# Side-chain edits in a minibinder against 3'3'-cGAMP-specific phosphodiesterase 3

The starting design was an 81-residue helical minibinder, modelled against 3'3'-cGAMP-specific phosphodiesterase 3 from Sphingomonadaceae.

Target sequence: MYQSRHMLFNQKEGTQQARLPDIVDAFSSVLDLSEGQSAGPSIRSSWIAIQLAMARGMKGDPLRDVCCAVLLKELDEYWTGATGVDAPGRRREHPQGSVRENGGESRAGRVVHRRECGSVFAPPSGFSKDVAIALAHLGEHWDGGGLPLGLAGSEIHITARIALLAQIADDVYSTRGREAALAEVRNRAGSWLDPELCVLFEKLSEASGFWEELALDDLPEQFLALLAMMAEEQSV

Starting binder: MSEEEKEFEELEKKGEELYKKGLELIKIIRDMNDPNAKRLTAKFRMQTKMLFTDDPEIKKEAIENLEELIDELKEMAKKKK

This is the structural model for those sequences.
């Protein structure tokens, strides 16, 4: 675990920036170590984000940047929860929200706390500028009411806008079901969420099987398989 | 109806047909404990989302990719037998 984190963030002079294959390898290692057998909020949220990006017509490097950003977000949350050690340049989460051992789901509790407090994430060194910017924008809201800069509209990196929508949709879906998730996305369109992405999400959610995919027992395996294919395409 | 609108409707119809065909093939291969079968299934689920684009050139590319993927799914389905 610590070795994987160091390889992702510890760039030598002349070494290429961390790429999707390295991030996928780190994420796969985390899944193996966690022994998690459920899809989990992290996998569902990331799956939604990537599908929304694809439905928007994103491909090539922009699509890989979405994959990198959502995986790095989830890896950072895992590393913080598992070790208590922050990534270089990352602001530490509030201690009361980090680990609670109440019912044994400390990772999920940490994720919920980050959403409520507005995530602040310093860009890691060694990643592409677009990925770093997207990670720095994860707490921004479409109407400018977010953190840390109060950016509005298209000032917010498209990847961060996608990730926020996916996170809210899954959070509500996992607790109150698909109809509540759709209602929440509609309610936040134009405030927290990019209204064009909200329209697209509604169209996507009407597709046969969208919600059933989120409930698949083997979603983690399918997610990793897709990430592996995208990582291989990057090396062309 | 313009020529462009007629072409777009034909693309949507073809995409829906490919999606339905792929779903049937996925049902056949879903229980295979084969990494390639899982990989093709994941690729199919994601590639169908590209069909939601309003850009006709991206939609044409997505359809071509789905046609190739359907051929691969058919080959995988033969292995189950």
């Amino acid at each position: 675990m610590y070795q994987s984190r160091h390889m992702l963030f510890n760039q030598k002079e002349g070494t290429q920036q961390a790429r999707l294959p390295d991030i996928v390898d780190a994420f796969s290692s985390v899944l193996d170590l966690s022994e998690g057998q459920s899809a989990g909020p992290s996998i569902r949220s990331s799956w939604i984000a990537i599908q929304l990006a694809m439905a928007r017509g994103m491909k090539g490097d922009p699509l890989r940047d979405v994959c990198c950003a959502v995986l790095l977000k989830e890896l950072d949350e895992y590393w913080t929860g598992a070790t208590g050690v922050d990534a270089p340049g990352r602001r530490r989460e509030h201690p009361q929200g980090s680990v609670r051992e109440n019912g044994g789901e400390s990772r999920a509790g940490r994720v919920v706390h980050r959403r409520e407090c507005g995530s602040v994430f310093a860009p890691p060194s060694g990643f592409s500028k677009d990925v770093a910017i997207a990670l720095a924008h994860l707490g921004e809201h479409w109407d400018g009411g977010g953190l840390p800069l109060g950016l509005a509209g298209s000032e917010i990196h498209i990847t961060a806008r996608i990730a926020l929508l996916a996170q809210i949709a899954d959070d509500v879906y996992s607790t109150r079901g698909r109809e509540a998730a759709l209602a929440e996305v509609r309610n936040r369109a134009g405030s927290w969420l990019d209204p064009e992405l909200c329209v697209l999400f509604e169209k996507l959610s009407e597709a046969s099987g969208f919600w059933e995919e989120l409930a698949l027992d083997d979603l983690p395996e399918q997610f990793l398989a897709l990430l592996a294919m995208m990582a291989e395409e990057q090396s062309v | 109806m313009s020529e462009e609108e007629k072409e777009f409707e034909e693309l949507e119809k073809k995409g829906e047909e490919l999606y339905k065909k792929g779903l049937e093939l996925i049902k056949i291969i879903r229980d295979m404990n084969d990494p390639n079968a899982k990989r093709l299934t994941a690729k199919f689920r994601m590639q169908t989302k590209m069909l939601f684009t309003d850009d006709p050139e991206i939609k044409k590319e997505a359809i071509e990719n789905l046609e190739e993927l359907i051929d691969e799914l058919k080959e995988m389905a033969k292995k189950k037998k």

The binder's second helix supplied most of the interface. Its Met46 lay against target Trp47, Ile50, Gln51, Met54 and Leu226, while Arg45 and Lys49 formed salt bridges with target Glu213. From the first helix, Tyr19 reached the target loop at Ser208, and from the third, Glu61 paired with target Lys59.

No affinities were measured; all structures and outcomes here are computed predictions. Each mutant was made from the best design so far and compared with it.

## The Ser208 loop and the central helix

The predicted binding change for Y19F was a decrease. Binder Tyr19 had rested against target Ser208 and hydrogen-bonded to its backbone, whereas the mutant could not be placed reliably on the target. Phenylalanine keeps the ring but lacks the hydroxyl, suggesting that this hydrogen bond mattered. The edit was dropped.

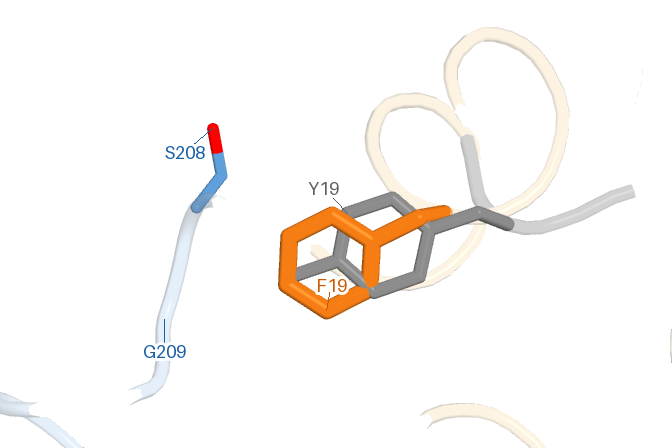
Y19F beside target Ser208 and Gly209, with the old side chain in gray, the new one in orange and target residues in blue. Throughout, dashed lines are the polar contacts of just the one model drawn; a bond that most other predictions lack is treated as absent in the text.

For M46K, the modelled consequence for complex formation was a loss. Binder Met46 had occupied the largely nonpolar patch around target Trp47, Ile50, Met54 and Leu226, and lysine yielded no dependable binding arrangement. Burying a charge there was probably costly, and methionine stayed.

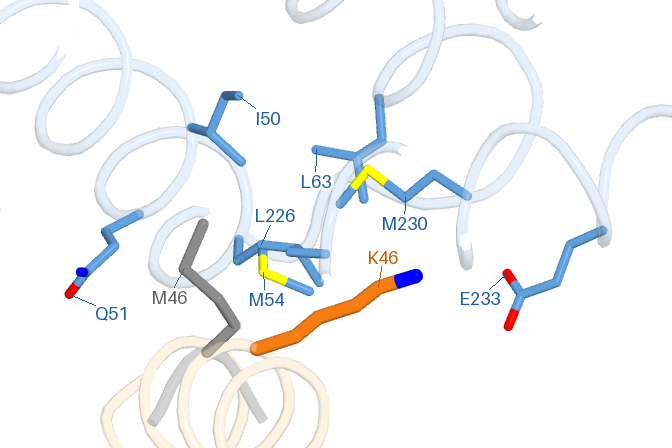
M46K laid onto the earlier design's pose, near target Ile50, Gln51, Met54 and Leu226.

With R45V, predicted binding deteriorated. Binder Arg45 had lain along target Trp47 and Leu216 while pairing with Glu213; with valine, the binder's position became uncertain. A short, uncharged side chain presumably could not replace that combination of reach and charge, so arginine was retained.

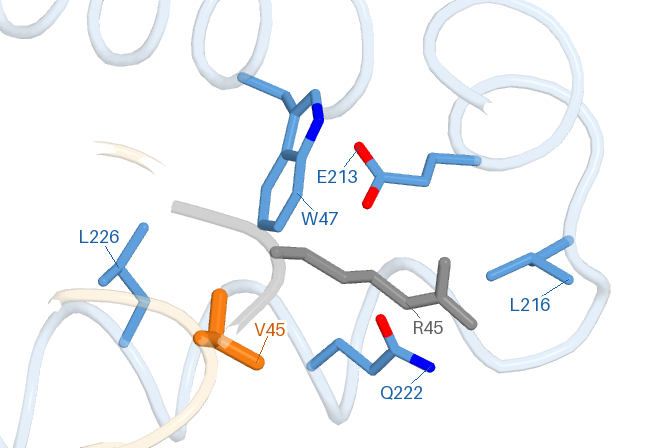
R45V with target Trp47, Glu213 and Leu216.

The predicted change for T41S and M46L together was an increase in binding. Binder Ser41 only grazed target Gln222, against which threonine had packed. Leu46 kept contact with target Met54 and Leu226 but covered less of the patch than methionine. Leucine suits both a helix and a nonpolar surface, yet these reduced contacts did not explain the gain, and neither edit was tested alone. Both were carried forward.

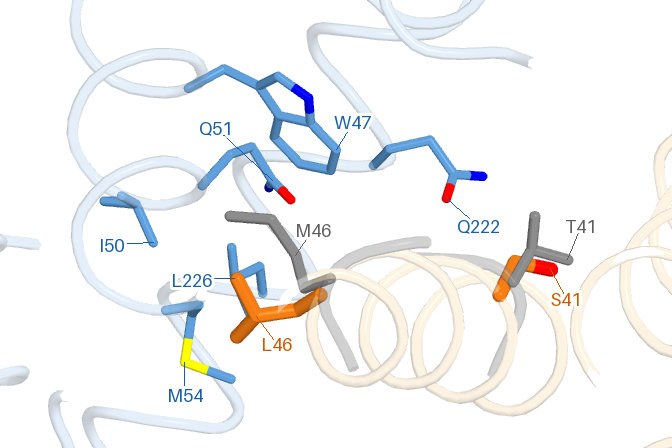
T41S and M46L with target Trp47, Ile50, Gln51, Met54, Gln222 and Leu226.

## The flanking helices and acidic target residues

E61D made essentially no difference to modelled complex formation. The shorter aspartate preserved the binder's salt bridge to target Lys59, suggesting that either acid could reach it. The best design so far kept Glu61.

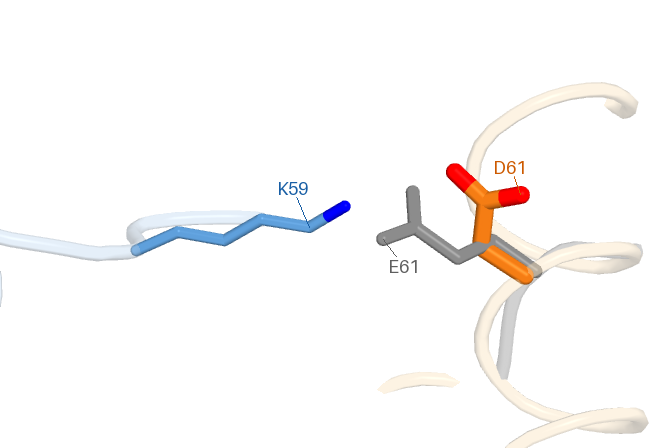
E61D opposite target Lys59.

With R30K, predicted binding improved. Binder Arg30 had made only marginal contact with target Asp218, and lysine had no persistent partner. Elsewhere, binder Phe52 gained a backbone hydrogen bond to target Lys203, while Lys49 lost its hydrogen bond to target Gln51. These changes offered no clear explanation, but the mutant became the best design so far.

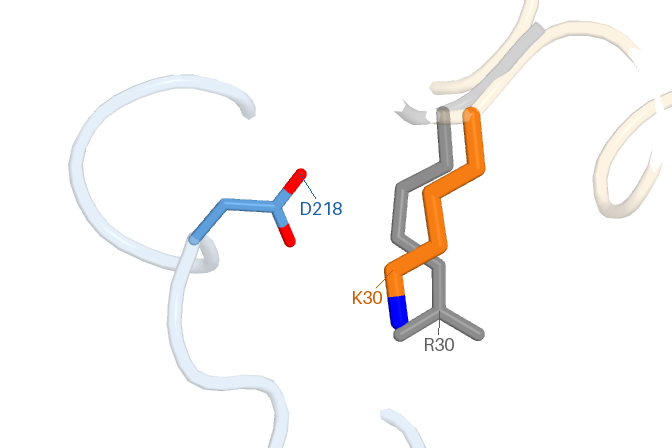
R30K near target Asp218.

The computed binding change for R45H was a decrease. Histidine still packed against target Trp47 and Glu213, but a hydrogen bond to Glu213 replaced the salt bridge. Since histidine is shorter than arginine and mostly neutral, the result again pointed to a need for a long, positive side chain. The edit was discarded.

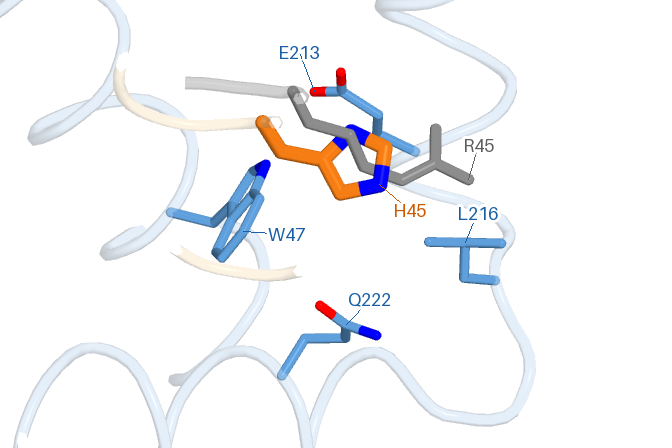
R45H with target Trp47, Glu213, Leu216 and Gln222.

## The target surface from Gln222 to Met229

For K43Y, the predicted consequence was a gain in binding. Binder Lys43 had touched target Met229. Tyrosine instead packed against Leu226 and the target's N-terminal His6, Met7 and Leu8, hydrogen-bonding to the backbone of His6 and Met7. Binder Ala42 also gained contact with target Trp47 and Leu226, although Lys49 lost contact with target Leu204. The broad ring probably covered this surface better than lysine, and it was adopted.

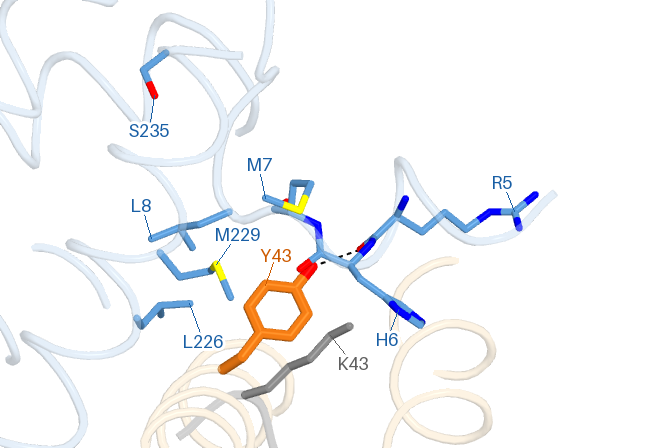
K43Y with target His6, Met7, Leu8, Leu226 and Met229.

With R39K, predicted binding held about steady. Binder Arg39 had lain across target Ala225, Leu226 and Met229; lysine kept only Ala225 of these but formed a salt bridge with Glu232. The new charge pair may have offset the lost packing. Arginine remained in place.

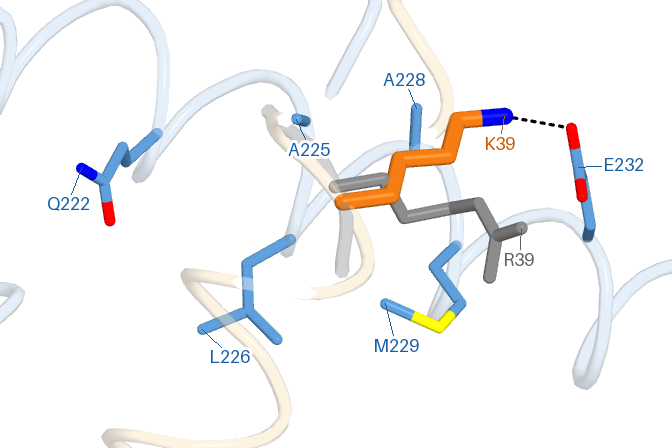
R39K with target Ala225, Leu226, Met229 and Glu232.

The predicted binding change for A42W was a large decrease. Binder Ala42 had fitted among target Trp47, Gln222 and Leu226, and the mutant had no convincing docked arrangement. The space probably accommodated a methyl group but not an indole ring, so alanine was kept.

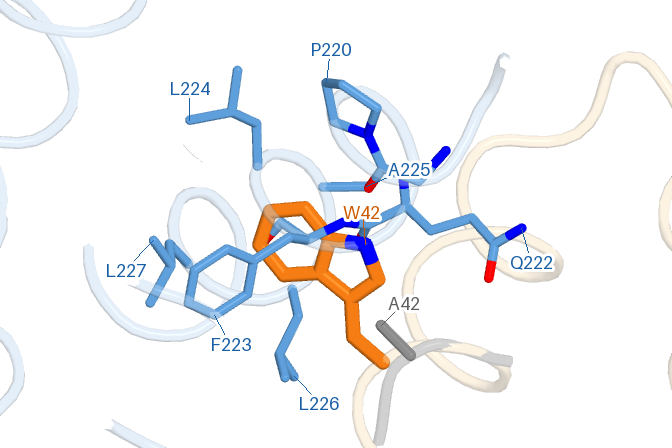
A42W laid onto the earlier design's pose, near target Gln222, Phe223, Ala225 and Leu226.

For R39K combined with M50F, the modelled consequence was a loss of binding. Binder Lys39 touched target Ala225 and Met229 but not Leu226. Phe50 retained methionine's contacts with target Met54 and Lys59 but lost Gly57. Because R39K alone had been about neutral, M50F was the likelier cause, perhaps because a rigid ring followed this loop less well than a flexible chain. Neither edit was kept.

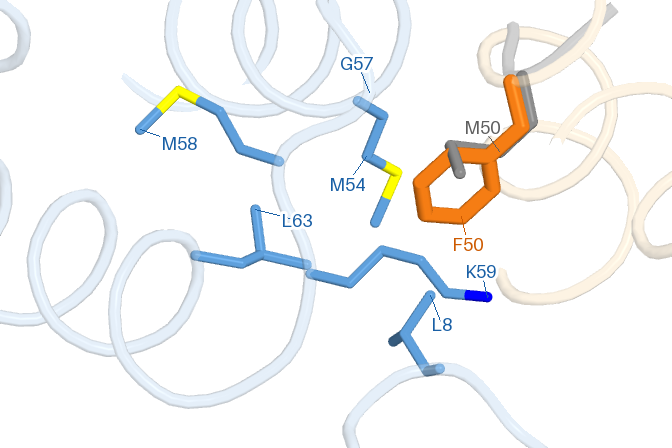
M50F with target Met54, Gly57 and Lys59.

With R39Y, predicted binding improved. Tyrosine contacted the same target residues as arginine, Ala225, Leu226 and Met229, and its ring plausibly matched their nonpolar character better. New interactions also appeared elsewhere: binder Lys30 formed a salt bridge with target Asp218, and Ser41 and Arg45 engaged target Gln222. This mutant became the best design so far.

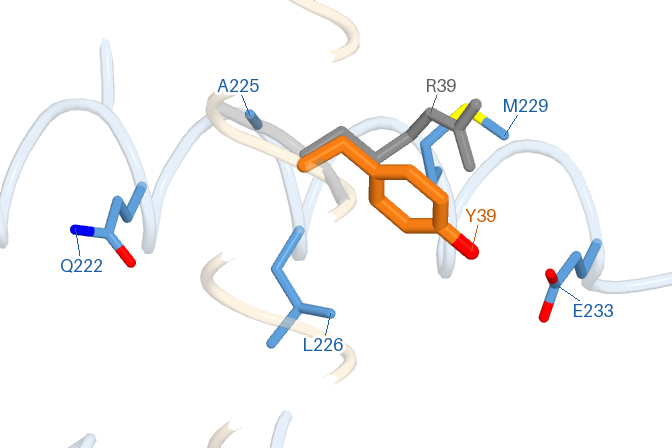
R39Y with target Gln222, Ala225, Leu226 and Met229.

## The Trp47 patch and its surroundings

The computed binding change for L46A was a decrease. In the best design so far, binder Leu46 contacted target Trp47, Ile50 and Met54, whereas alanine touched Met54 and Leu226. The salt bridge from binder Lys30 to target Asp218 also disappeared. Alanine probably left the patch underfilled, and it was not adopted.

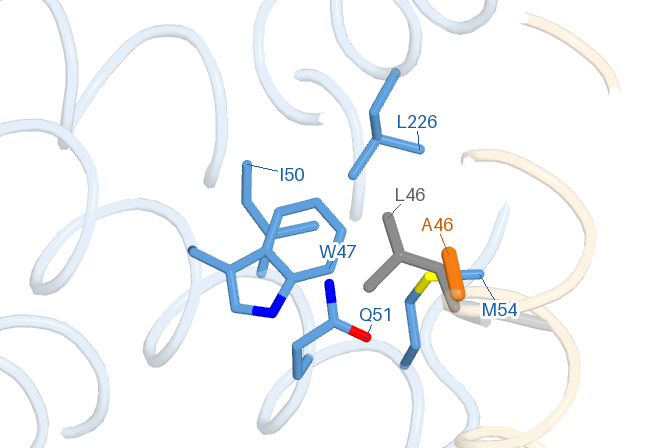
L46A with target Trp47, Ile50, Gln51, Met54 and Leu226.

For Y19K together with Y39K, the predicted consequence was a large loss of binding. The edits removed the binder tyrosines facing target Ser208 and the Ala225–Met229 surface, and no reliable complex emerged. Earlier mutants had favored tyrosine at both positions, but this one could not apportion the loss between them. Both tyrosines stayed.

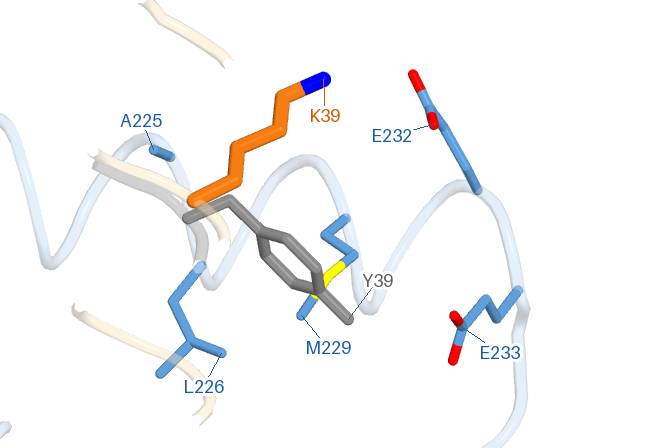
Y39K with target Ala225, Leu226, Met229 and Glu232.

With R45L, predicted binding deteriorated sharply. Leucine maintained packing against target Trp47 and Glu213 but lost arginine's salt bridge to Glu213 and hydrogen bond to Gln222. Binder Tyr19 also exchanged its hydrogen bond to target Ser208 for bonds to Gly209 and Glu213. As with histidine, packing without the charge appeared insufficient, and the edit was rejected.

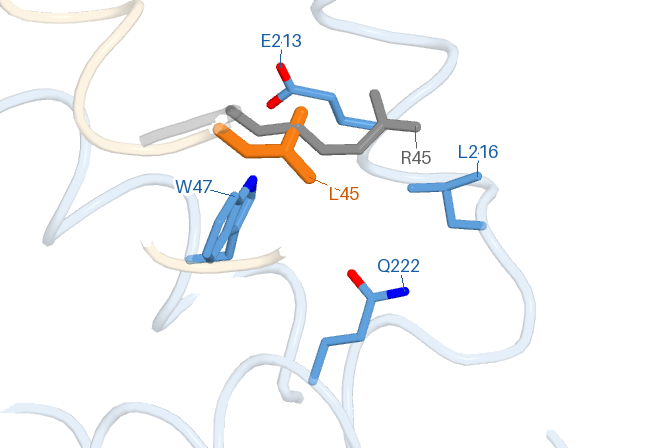
R45L with target Trp47, Glu213, Leu216 and Gln222.

The modelled binding change for L46P was a large decrease. Proline touched target Trp47, Gln51, Met54 and Leu226 but not Ile50, and binder Lys30 and Lys38 lost their salt bridges to target Asp218. Lacking a backbone amide hydrogen, proline probably strained the binder's main contact helix. Leucine was retained.

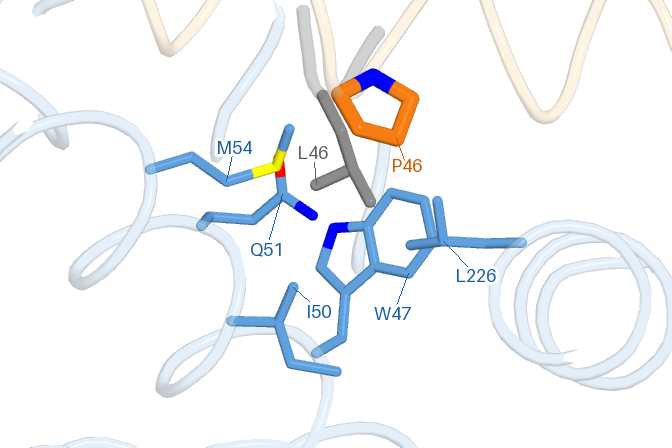
L46P with target Trp47, Ile50, Gln51, Met54 and Leu226.

For L46I, the predicted consequence was a large loss of binding. The binder shifted on the target: Ile46 kept Met54 but contacted Met229 and Met230 in place of Trp47 and Ile50, and binder Lys38 lost contact with target Asp218, Glu221 and Gln222. Isoleucine matches leucine in size but branches nearer the backbone, so shape appeared to matter as well as hydrophobicity. The edit was dropped.

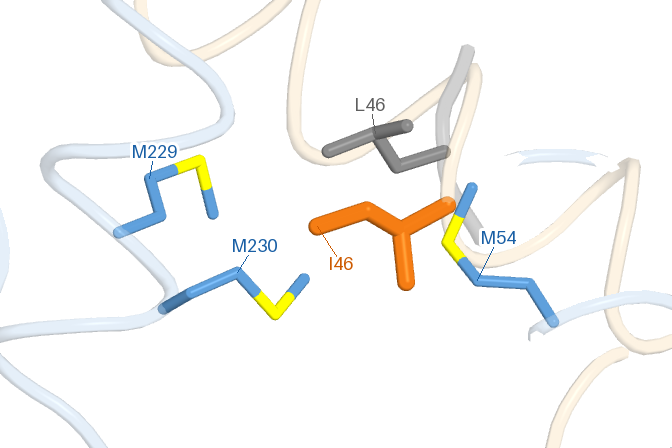
L46I with the old binder laid onto the new pose, beside target Met54, Met229 and Met230.

## The final interface

The best design overall carried R30K, R39Y, T41S, K43Y and M46L. Its predicted binding was far better than that of the starting design, and its interface was modelled with confidence.

Final binder: MSEEEKEFEELEKKGEELYKKGLELIKIIKDMNDPNAKYLSAYFRLQTKMLFTDDPEIKKEAIENLEELIDELKEMAKKKK

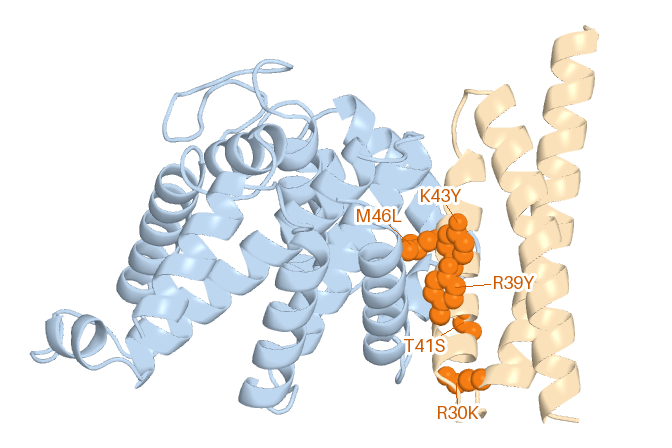
The final complex, with the target in pale blue, the binder in pale orange and side chains that differ from the start as orange spheres.

The predictions favored a central binder helix with nonpolar side chains facing the target's helices and charged ones alongside. Binder position 46, facing target Trp47, Ile50 and Met54, accepted leucine or methionine, while lysine, alanine, proline and isoleucine all fared worse. Position 42 suited a small residue. Tyrosines were preferred at 39 and 43, near target Leu226, although Tyr43's contacts with the target's N-terminus were absent from the final model.

Among the polar contacts, the predictions favored arginine at binder position 45, paired with target Glu213, and tyrosine at 19, with its hydroxyl on the backbone of target Ser208. Lysine was preferred to arginine at 30, near target Asp218, and either acid served at 61, opposite target Lys59. Binder Lys38, Lys49 and Phe52 also lined the interface but were never varied. The changes to avoid, on these predictions, were removing the charge at 45 or the hydroxyl at 19, crowding 42 with a bulky side chain, departing from a leucine- or methionine-like shape at 46 and, less certainly, replacing Met50 with phenylalanine.